# Lecture notes: a nanobody on the helices of a DUF305 domain-containing protein

Target, a DUF305 domain-containing protein from Alphaproteobacteria: MEHDQHRGHMRSPPSGNPVIRAYQEANDRMHAAMTIKFSGDADFDFLRGMIPHHQGAIEMAQVVLKHGADPEVRQLAEAIIAAQENEIEQMQRWLNR

Binder, the starting nanobody: QVQLQESGGGLVQAGGSLRLSCAASGTEVSLYAMGWYRQAPGKERELVAGIGYSGKTKYADSVKSRFTISRDNAKNTVYLQMNSLKPEDTAVYYCAAGITWTNLKDYWGQGTQVTVSS

This is the structural model for those sequences.
């Protein structure tokens, strides 16, 4: 399903379920933002690709905080947001050096 | 098209308060780090306050304890509550959005004037 997910997921009709729709939208934004022309420099391409990947993870964690009820899952989502925000800040600094 | 629109500026006496609003359209504020910059005549634009994805905040030393940034995702709006205003707070205030508040370059509002009279 991974190859179909990359091509077909952007074309699927939106779900009527607000949780499914929110995860689908987060996934679609992440996929679009990760569609970059790689330079072939492994360090530079890592930083450019991992920033949108982390933004997608933050967005999915926000879905859990809006719709989720399990306190342990919600606590993990809060921790993910904080940690990945710090990593995005570091990666952005390194891209700008 | 992502747009940021500031409101709430104006003329106020020293010691007074103002609340600035930044309404976003074409996106959700939760997808960005958000912040407020200001630019006084003859000075460079400086970060006043920022709010991150986690809700963590940061402030310039000159406004610490007097200004409060907040975000209301349901209204798609970011606020700057400005208390105990001083004449040196006089500036054009800009809302900004980006990947991090230390590099808010992706979107800027047009600015709103704040003037604090002595």
């Amino acid at each position: 399903m991974e190859h179909d997910q990359h091509r077909g997921h952007m074309r699927s009709p939106p779900s009527g379920n607000p949780v499914i729709r929110a995860y689908q939208e987060a996934n679609d934004r992440m996929h679009a933002a990760m569609t970059i022309k790689f330079s072939g420099d492994a360090d530079f391409d890592f930083l450019r690709g991992m920033i949108p990947h982390h933004q997608g993870a933050i967005e999915m964690a926000q879905v859990v905080l809006k719709h989720g009820a399990d306190p342990e899952v919600r606590q993990l989502a809060e921790a993910i947001i904080a940690a990945q925000e710090n990593e995005i800040e570091q990666m952005q600094r390194w891209l700008n050096r | 098209q992502v747009q940021l629109q500031e409101s709430g500026g104006g003329l106020v006496q020293a010691g007074g308060s103002l609340r600035l609003s930044c309404a976003a359209s074409g996106t959700e504020v939760s997808l960005y780090a958000m912040g407020w910059y200001r630019q006084a005549p003859g000075k460079e634009r400086e970060l006043v306050a920022g709010i991150g994805y986690s809700g963590k905040t940061k402030y310039a030393d000159s406004v610490k304890s007097r200004f409060t940034i907040s975000r209301d995702n349901a209204k798609n709006t970011v606020y700057l509550q400005m208390n105990s205003l001083k004449p040196e707070d006089t500036a054009v205030y800009y809302c900004a959005a980006g990947i991090t508040w230390t590099n808010l370059k992706d979107y800027w509002g047009q600015g709103t004037q704040v003037t604090v009279s002595s």

Residues are numbered sequentially along each chain as shown, not by an antibody numbering scheme. All structures and outcomes here are computed by a model, not measured at the bench, so whether any of these designs really binds is unknown.

The site is a helical surface of the target. It mixes acidic residues (Glu59, Glu85, Glu89), polar amides (Gln55, Gln62, Asn86, Gln92, Asn96), small or greasy residues (Ile51, Ile58, Ala82, Ile88) and one nearby positive charge, Arg29.

The starting nanobody reaches it with all three CDR loops. In CDR1, the backbone of Ser30 hydrogen-bonds to target Gln62, and Leu31 lies against target Arg29 and Glu59. In CDR2, Tyr53 hydrogen-bonds to Gln55 and packs against Ile58 and Glu85, Ser54 hydrogen-bonds to Glu85, and Lys56 pairs with Glu89. In CDR3, Ile99 meets Ile51, while Thr100 rests on Ile88 and Glu89.

Each design below is compared with the reference, meaning the best design so far. The starting nanobody is the first reference.

## 1. Ser54Lys and Ile99Val

This design combines Ser54Lys in CDR2 with Ile99Val in CDR3, and its predicted affinity decreases sharply. The reference stays. In the reference, Ser54 touches target Ala82 and hydrogen-bonds to Glu85 through both backbone and side chain, while Ile99 packs against Ile51. The model cannot place the variant reliably, so there are no new contacts to compare. A positive lysine near Glu85 looks attractive on charge alone, but it gives up serine's small hydroxyl, which may matter here. The pair does not show which mutation is responsible.

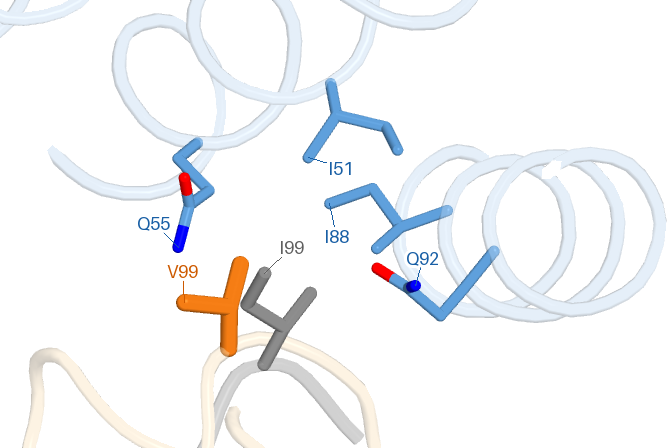
Close-up of Ile99Val, laid onto the earlier design's pose, with target Ile51, Gln55, Ile88 and Gln92; the old side chain is gray, the new one orange and the target's residues blue. The close-ups each come from a single predicted structure, whose polar contacts are dashed; the text goes by what most predictions agree on, which may be fewer bonds.

## 2. Leu31Thr and Thr100Val

Here Leu31Thr in CDR1 joins Thr100Val in CDR3. Predicted binding is weaker, and the reference is unchanged. Leu31 packs against target Arg29 and Glu59; Thr31 keeps only Glu59 but gains a backbone hydrogen bond to Gln55. Val100 holds on to Ile88 and Glu89 and adds Gln92, and the neighboring Ser30 now packs against Gln62. With this many contacts kept or gained, the contacts do not explain the loss.

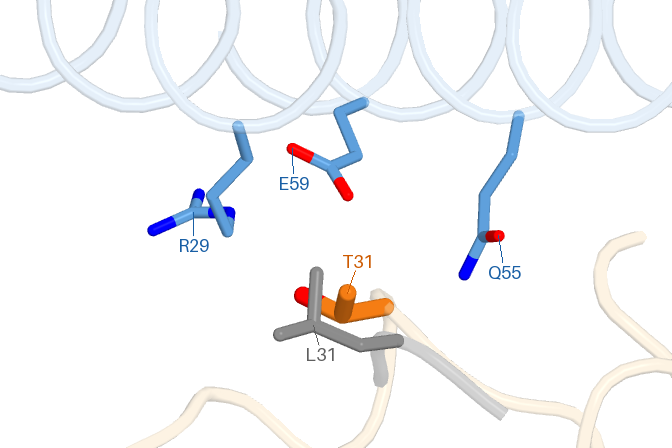
Close-up of Leu31Thr with target Arg29, Gln55 and Glu59.

## 3. Ser30Thr and Ser54Ala

The mutations are Ser30Thr in CDR1 and Ser54Ala in CDR2, and together they make predicted binding much weaker. Neither is kept. In the reference, the backbone of Ser30 bonds to target Gln62, and Ser54 bonds to Glu85. The variant has no dependable modelled position, so its contacts cannot be read. Alanine lacks the hydroxyl that serine offers Glu85, a plausible part of the loss, though Ser30Thr changes at the same time.

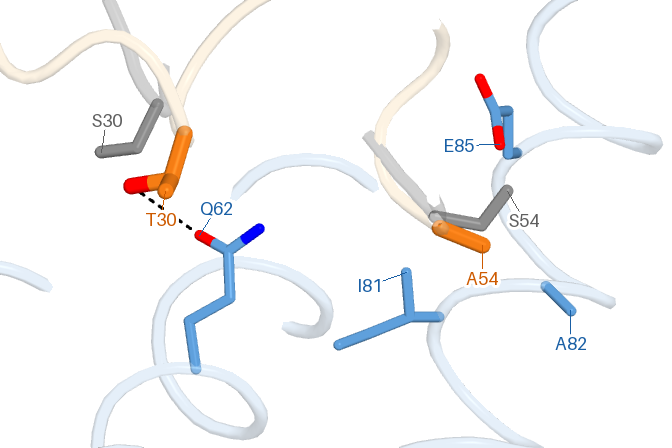
Close-up of Ser54Ala and Ser30Thr with target Gln62, Ile81, Ala82 and Glu85.

## 4. Ser30Thr and Trp101Arg

Ser30Thr returns, now beside Trp101Arg in CDR3. Predicted affinity increases, so both mutations are carried forward in a new reference. Thr30 keeps the backbone hydrogen bond to target Gln62 and adds side-chain packing on the same residue. Trp101 only grazes Glu89, whereas Arg101 forms a salt bridge with it. Ile99 loses its contact with Ile51. A positive side chain facing a negative one probably helps, but the two mutations are not separated.

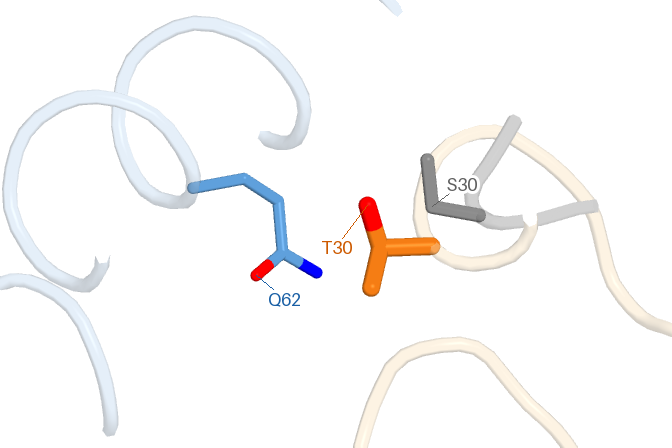
Close-up of Ser30Thr with target Gln62.

## 5. Gly52Leu and Thr100Ile

This design pairs Gly52Leu in CDR2 with Thr100Ile in CDR3, and the prediction is a large drop in affinity. The reference stands. Gly52 sits at the edge of target Glu85 with very little contact, while Thr100 now packs against Glu89 and hydrogen-bonds to Gln92. No reliable arrangement emerges for the variant. Glycine has almost no side chain, so the added bulk of leucine may crowd this spot; isoleucine, for its part, cannot make threonine's side-chain hydrogen bond.

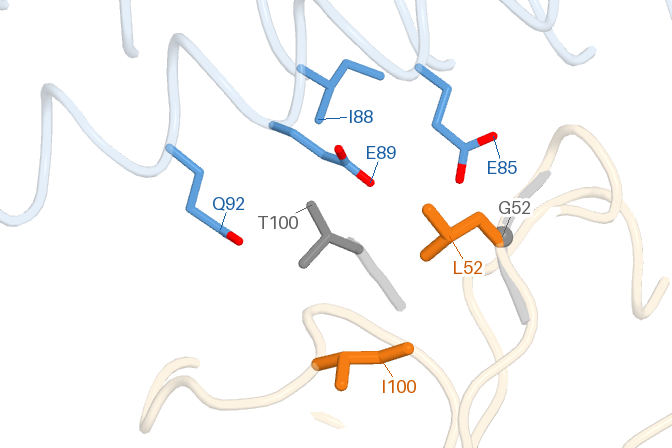
Close-up of Thr100Ile and Gly52Leu, laid onto the earlier design's pose, with target Glu85, Ile88, Glu89 and Gln92.

## 6. Tyr53Arg and Thr100Leu

With Tyr53Arg in CDR2 and Thr100Leu in CDR3, predicted binding is far weaker than the reference, which remains in place. Tyr53 does several jobs: it hydrogen-bonds to target Gln55, packs against Ile58 and Glu85, and bonds to Glu85 through its backbone. Thr100 contacts Glu89 and Gln92. The model gives no trustworthy pose for the pair. Arginine brings charge but no aromatic ring for Ile58, which may be part of the problem.

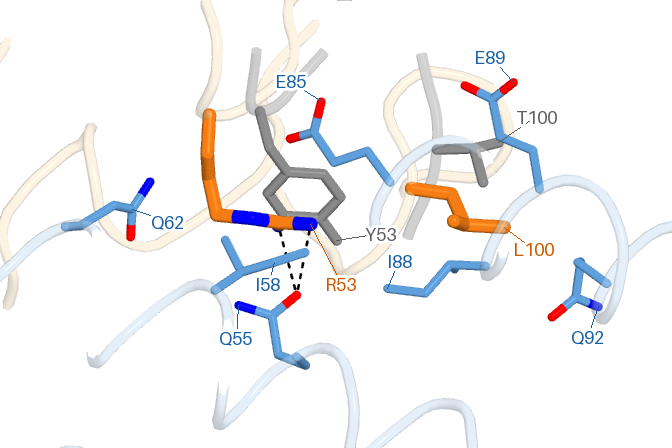
Close-up of Tyr53Arg and Thr100Leu with target Gln55, Ile58, Gln62, Glu85, Ile88, Glu89 and Gln92.

## 7. Leu31Ala and Ser54Ala

Leu31Ala in CDR1 is combined with Ser54Ala in CDR2. Predicted affinity decreases by a wide margin, and neither mutation is kept. Leu31 packs against target Arg29 and Glu59, and Ser54 bonds to Glu85 while touching Ala82. The new interface cannot be modelled with confidence. Both replacements shorten the side chain, and at position 54 the hydroxyl disappears again. That fits the earlier Ser54Ala design, but once more a partner mutation blurs the picture.

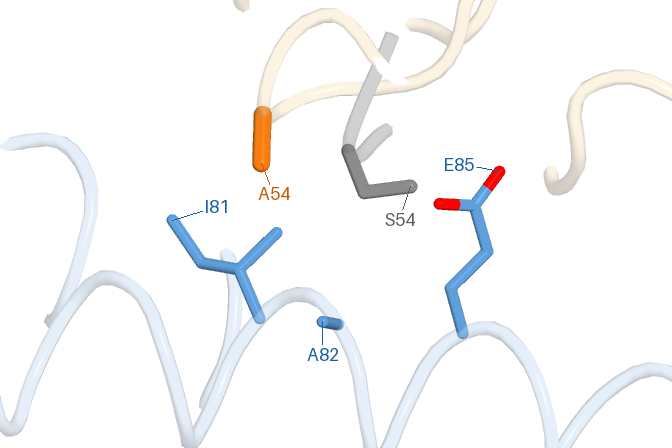
Close-up of Ser54Ala with target Ile81, Ala82 and Glu85.

## 8. Glu28Tyr and Thr30Tyr

Two tyrosines enter CDR1, Glu28Tyr and Thr30Tyr, and predicted binding becomes much weaker. The reference holds. Glu28 forms a salt bridge with target Lys66; Tyr28 packs against Arg29 instead. Tyr30 gains hydrogen bonds to Arg29 and Glu59 and packs against Glu59 and Gln62, but the backbone bond to Gln62 is gone. Farther off, Lys56 loses both its packing on Glu85 and its salt bridge with Glu89. The new contacts probably do not repay the loss of two charge pairs.

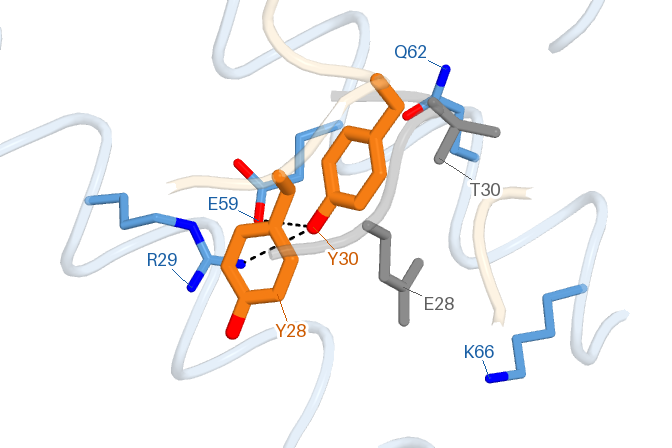
Close-up of Thr30Tyr and Glu28Tyr with target Arg29, Glu59, Gln62 and Lys66.

## 9. Thr30Asn and Asn103Tyr

This design changes Thr30Asn in CDR1 and Asn103Tyr in CDR3. Predicted binding is stronger, and both mutations pass into the new reference. Asn30 keeps the backbone bond and the packing on target Gln62, and adds a side-chain hydrogen bond to it. Asn103 both bonds to and packs against Gln92; Tyr103 gives up the hydrogen bond but spreads its packing over Gln92 and Asn96. The larger aromatic surface may help, although the gain belongs to the pair.

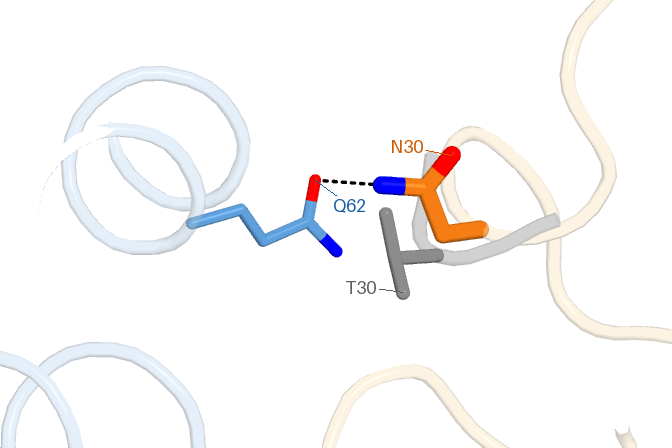
Close-up of Thr30Asn with target Gln62.

## 10. Gly52His and Thr100Met

Gly52His in CDR2 and Thr100Met in CDR3 bring a large fall in predicted affinity, so the reference is unchanged. Gly52 still lies beside target Glu85 with hardly any contact, and Thr100 packs against Ile88 and Glu89. The variant's position is too uncertain to read. Histidine differs greatly from leucine in polarity, yet both put bulk where glycine has none, so crowding remains a reasonable inference.

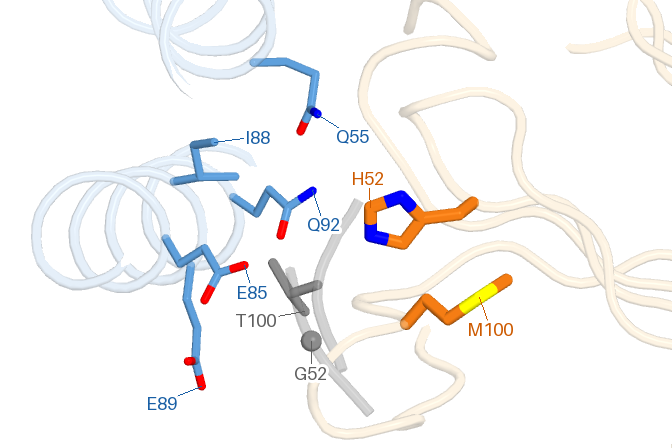
Close-up of Thr100Met and Gly52His with target Gln55, Glu85, Ile88, Glu89 and Gln92.

## 11. Asn30Tyr and Lys56Arg

Asn30Tyr in CDR1 meets Lys56Arg in CDR2, and predicted binding is weaker. Neither mutation is retained. Tyr30 keeps the backbone bond and the packing on target Gln62 but loses the side-chain hydrogen bond. Arg56 preserves the hydrogen bond to Asn86 and the salt bridge with Glu89, yet no longer packs against Glu85. Positive charge survives at position 56, so lost charge is unlikely to be the cause.

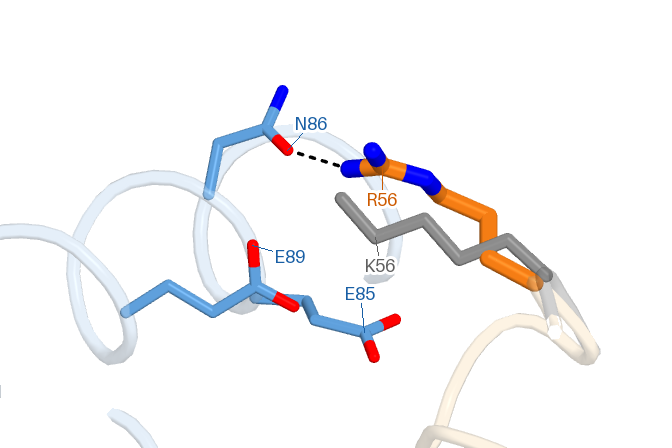
Close-up of Lys56Arg with target Glu85, Asn86 and Glu89.

## 12. Thr100Leu and Arg101Asn

Both mutations, Thr100Leu and Arg101Asn, fall in CDR3, and predicted affinity decreases greatly. The reference keeps its place. Thr100 packs against target Ile88 and Glu89, and Arg101 pairs with Glu89. The model does not settle on an interface for the variant. Asparagine is neutral and cannot form a salt bridge with Glu89, a likely contributor, but leucine arrives next door at the same time.

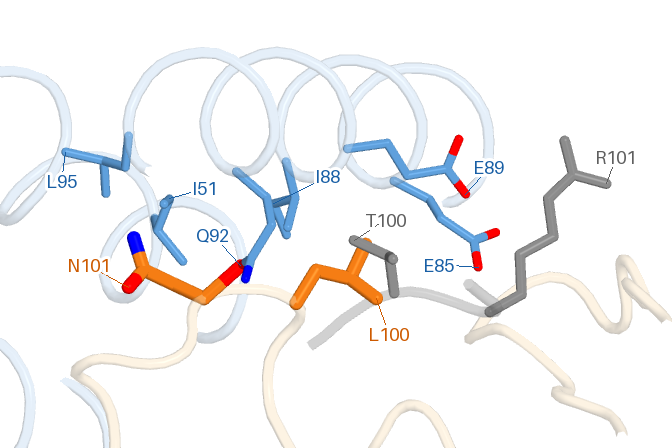
Close-up of Thr100Leu and Arg101Asn with target Ile51, Glu85, Ile88, Glu89, Gln92 and Leu95.

## 13. Asn30Ser and Tyr103Asn

Asn30Ser and Tyr103Asn return both positions to their starting residues. Predicted binding is weaker, and the reference stays. Ser30 still packs against target Gln62 but loses both the backbone and side-chain hydrogen bonds. Asn103 has only marginal contact with Gln92, where Tyr103 covers Gln92 and Asn96. Smaller side chains probably leave less of the target covered.

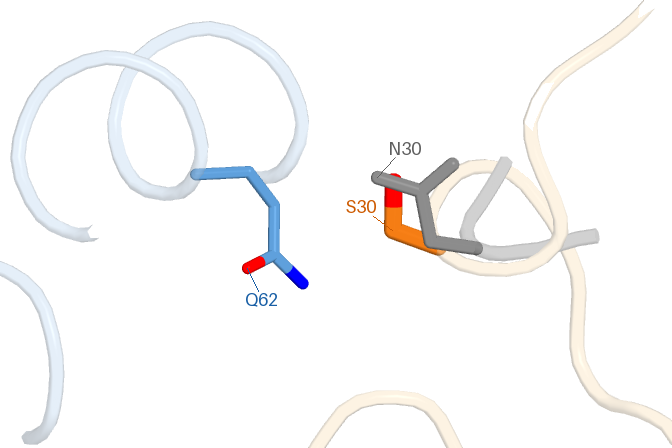
Close-up of Asn30Ser with target Gln62.

## 14. Leu31Lys and Arg101Met

Leu31Lys in CDR1 accompanies Arg101Met in CDR3, and the model predicts a loss of affinity. Neither is adopted. Lys31 still packs against target Arg29 and Glu59, but places a positive charge close to positive Arg29. Met101 barely reaches Glu89 and forms no salt bridge. Asn30 also loses its side-chain bond to Gln62. Repulsion at one end and a missing charge pair at the other offer a sensible, unproven explanation.

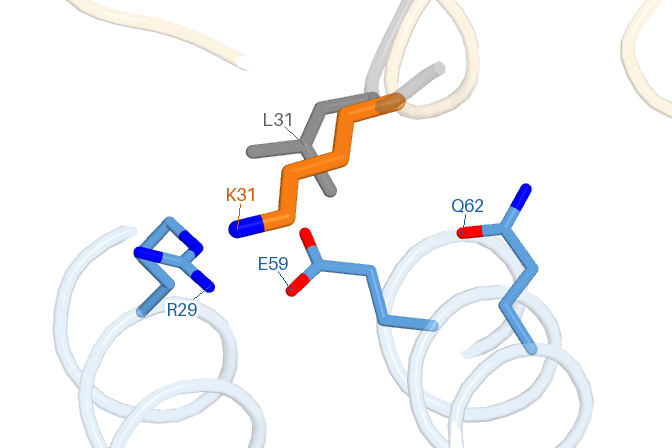
Close-up of Leu31Lys with target Arg29, Glu59 and Gln62.

## 15. Leu31His and Ile99Val

Now Leu31His in CDR1 is joined by Ile99Val in CDR3. Predicted affinity increases, and the reference takes on both mutations. His31 packs against target Glu59 but no longer Arg29. Val99 only skims Ile51, Gln55, Ile88 and Gln92, where Ile99 packs against Ile51. Asn30 loses its side-chain hydrogen bond to Gln62. The contacts therefore thin out while the prediction improves, and they do not explain why.

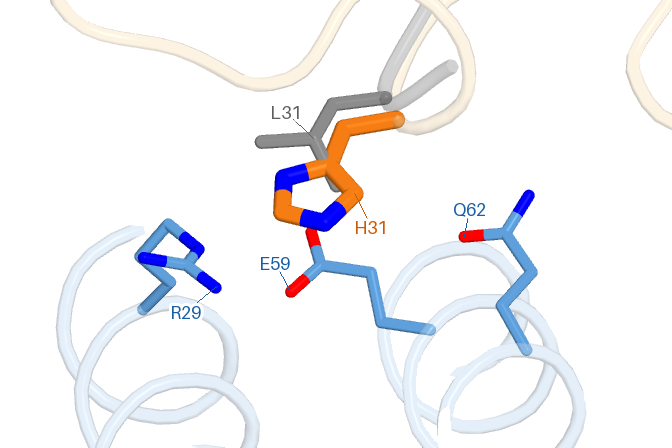
Close-up of Leu31His with target Arg29, Glu59 and Gln62.

## 16. Tyr53Leu and Lys56Glu

Tyr53Leu and Lys56Glu both alter CDR2, and predicted binding is much weaker. The reference is untouched. Tyr53 contacts target Gln55, Ile58 and Glu85; Lys56 packs against Glu85, bonds to Asn86 and pairs with Glu89. The variant yields no reliable contacts. Glu56 would put a negative charge among acidic residues, so repulsion is a likely factor, while leucine cannot make tyrosine's side-chain hydrogen bond.

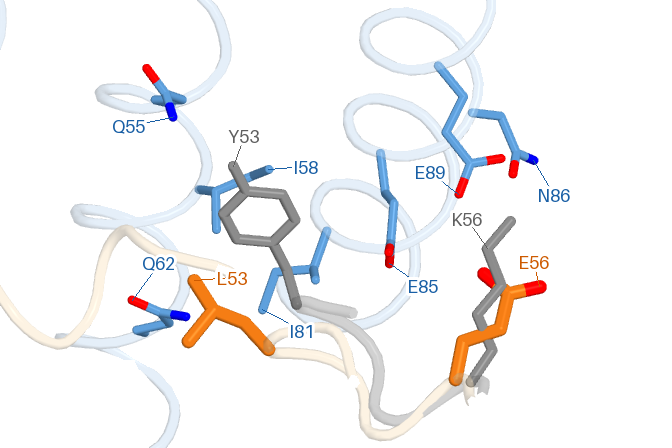
Close-up of Tyr53Leu and Lys56Glu, laid onto the earlier design's pose, with target Gln55, Ile58, Gln62, Ile81, Glu85, Asn86 and Glu89.

## 17. Tyr53His and Arg101Leu

For Tyr53His in CDR2 with Arg101Leu in CDR3, predicted affinity decreases strongly, and the reference remains. His53 keeps the hydrogen bond to target Gln55, the packing on Ile58 and the backbone bond to Glu85, losing only its packing on Glu85. Leu101 has no stable contact with the target. Elsewhere His31 gains a backbone bond to Gln55, Ser54 packs against Ala82 and Val99 against Ile88. Losing the charge pair with Glu89 probably hurts, but the size of the drop is not fully explained.

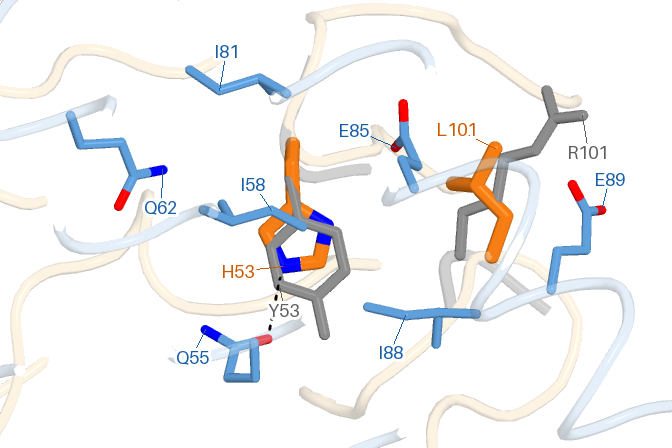
Close-up of Tyr53His and Arg101Leu with target Gln55, Ile58, Gln62, Ile81, Glu85, Ile88 and Glu89.

## 18. His31Leu and Gly52Ser

His31Leu restores the starting residue in CDR1, and Gly52Ser alters CDR2. Predicted binding is far weaker, so neither is kept. Leu31 packs against target Glu59 just as His31 does, and Ser52 even gains a hydrogen bond to Glu85. Lys56, however, loses its salt bridge with Glu89. Even a small side chain at position 52 may disturb its surroundings, though the pair leaves this open.

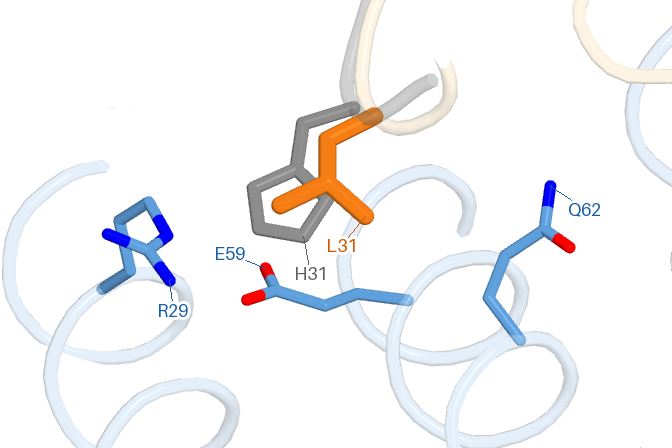
Close-up of His31Leu with target Arg29, Glu59 and Gln62.

## The final design

The best design overall is the one that introduces Leu31His and Ile99Val. Relative to the start it carries Ser30Asn, Leu31His, Ile99Val, Trp101Arg and Asn103Tyr, and its predicted affinity is much higher.

Final nanobody: QVQLQESGGGLVQAGGSLRLSCAASGTEVNHYAMGWYRQAPGKERELVAGIGYSGKTKYADSVKSRFTISRDNAKNTVYLQMNSLKPEDTAVYYCAAGVTRTYLKDYWGQGTQVTVSS

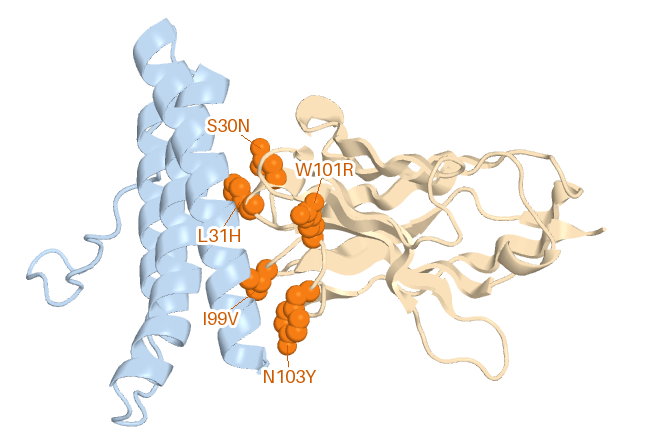
The whole final complex, with the target in pale blue, the binder in pale orange and the side chains that differ from the start as orange spheres.

## What this target wants from a binder

The predictions favor positive charge facing the acidic helix surface. Lys56 and Arg101 both pair with target Glu89, and every replacement tried at either position accompanies weaker predicted binding. Arginine at 56 costs less than glutamate, in keeping with the charge it preserves.

Tyr53 and Ser54 form the center of CDR2. The predictions favor an aromatic side chain with a hydroxyl at 53, near Gln55, Ile58 and Glu85, and a small hydroxyl at 54, beside Glu85. Gly52 is best left bare: leucine, histidine and serine all coincide with large predicted losses. Thr100 also appears worth keeping, since valine, isoleucine, leucine and methionine all come with weaker predictions.

At the edges, position 30 suits a modest polar residue against Gln62, with asparagine in the best design, and position 103 favors tyrosine's broad ring over Gln92 and Asn96. Histidine at 31 and valine at 99 belong to the best design, but for reasons the contacts do not reveal; valine at 99 also appears in a much weaker one.

What to avoid is negative charge near Glu85 and Glu89, extra positive charge near Arg29, and bulk at Gly52. Because the mutations always come in pairs, each of these lessons is a working hypothesis, best checked by single mutations and then by experiment.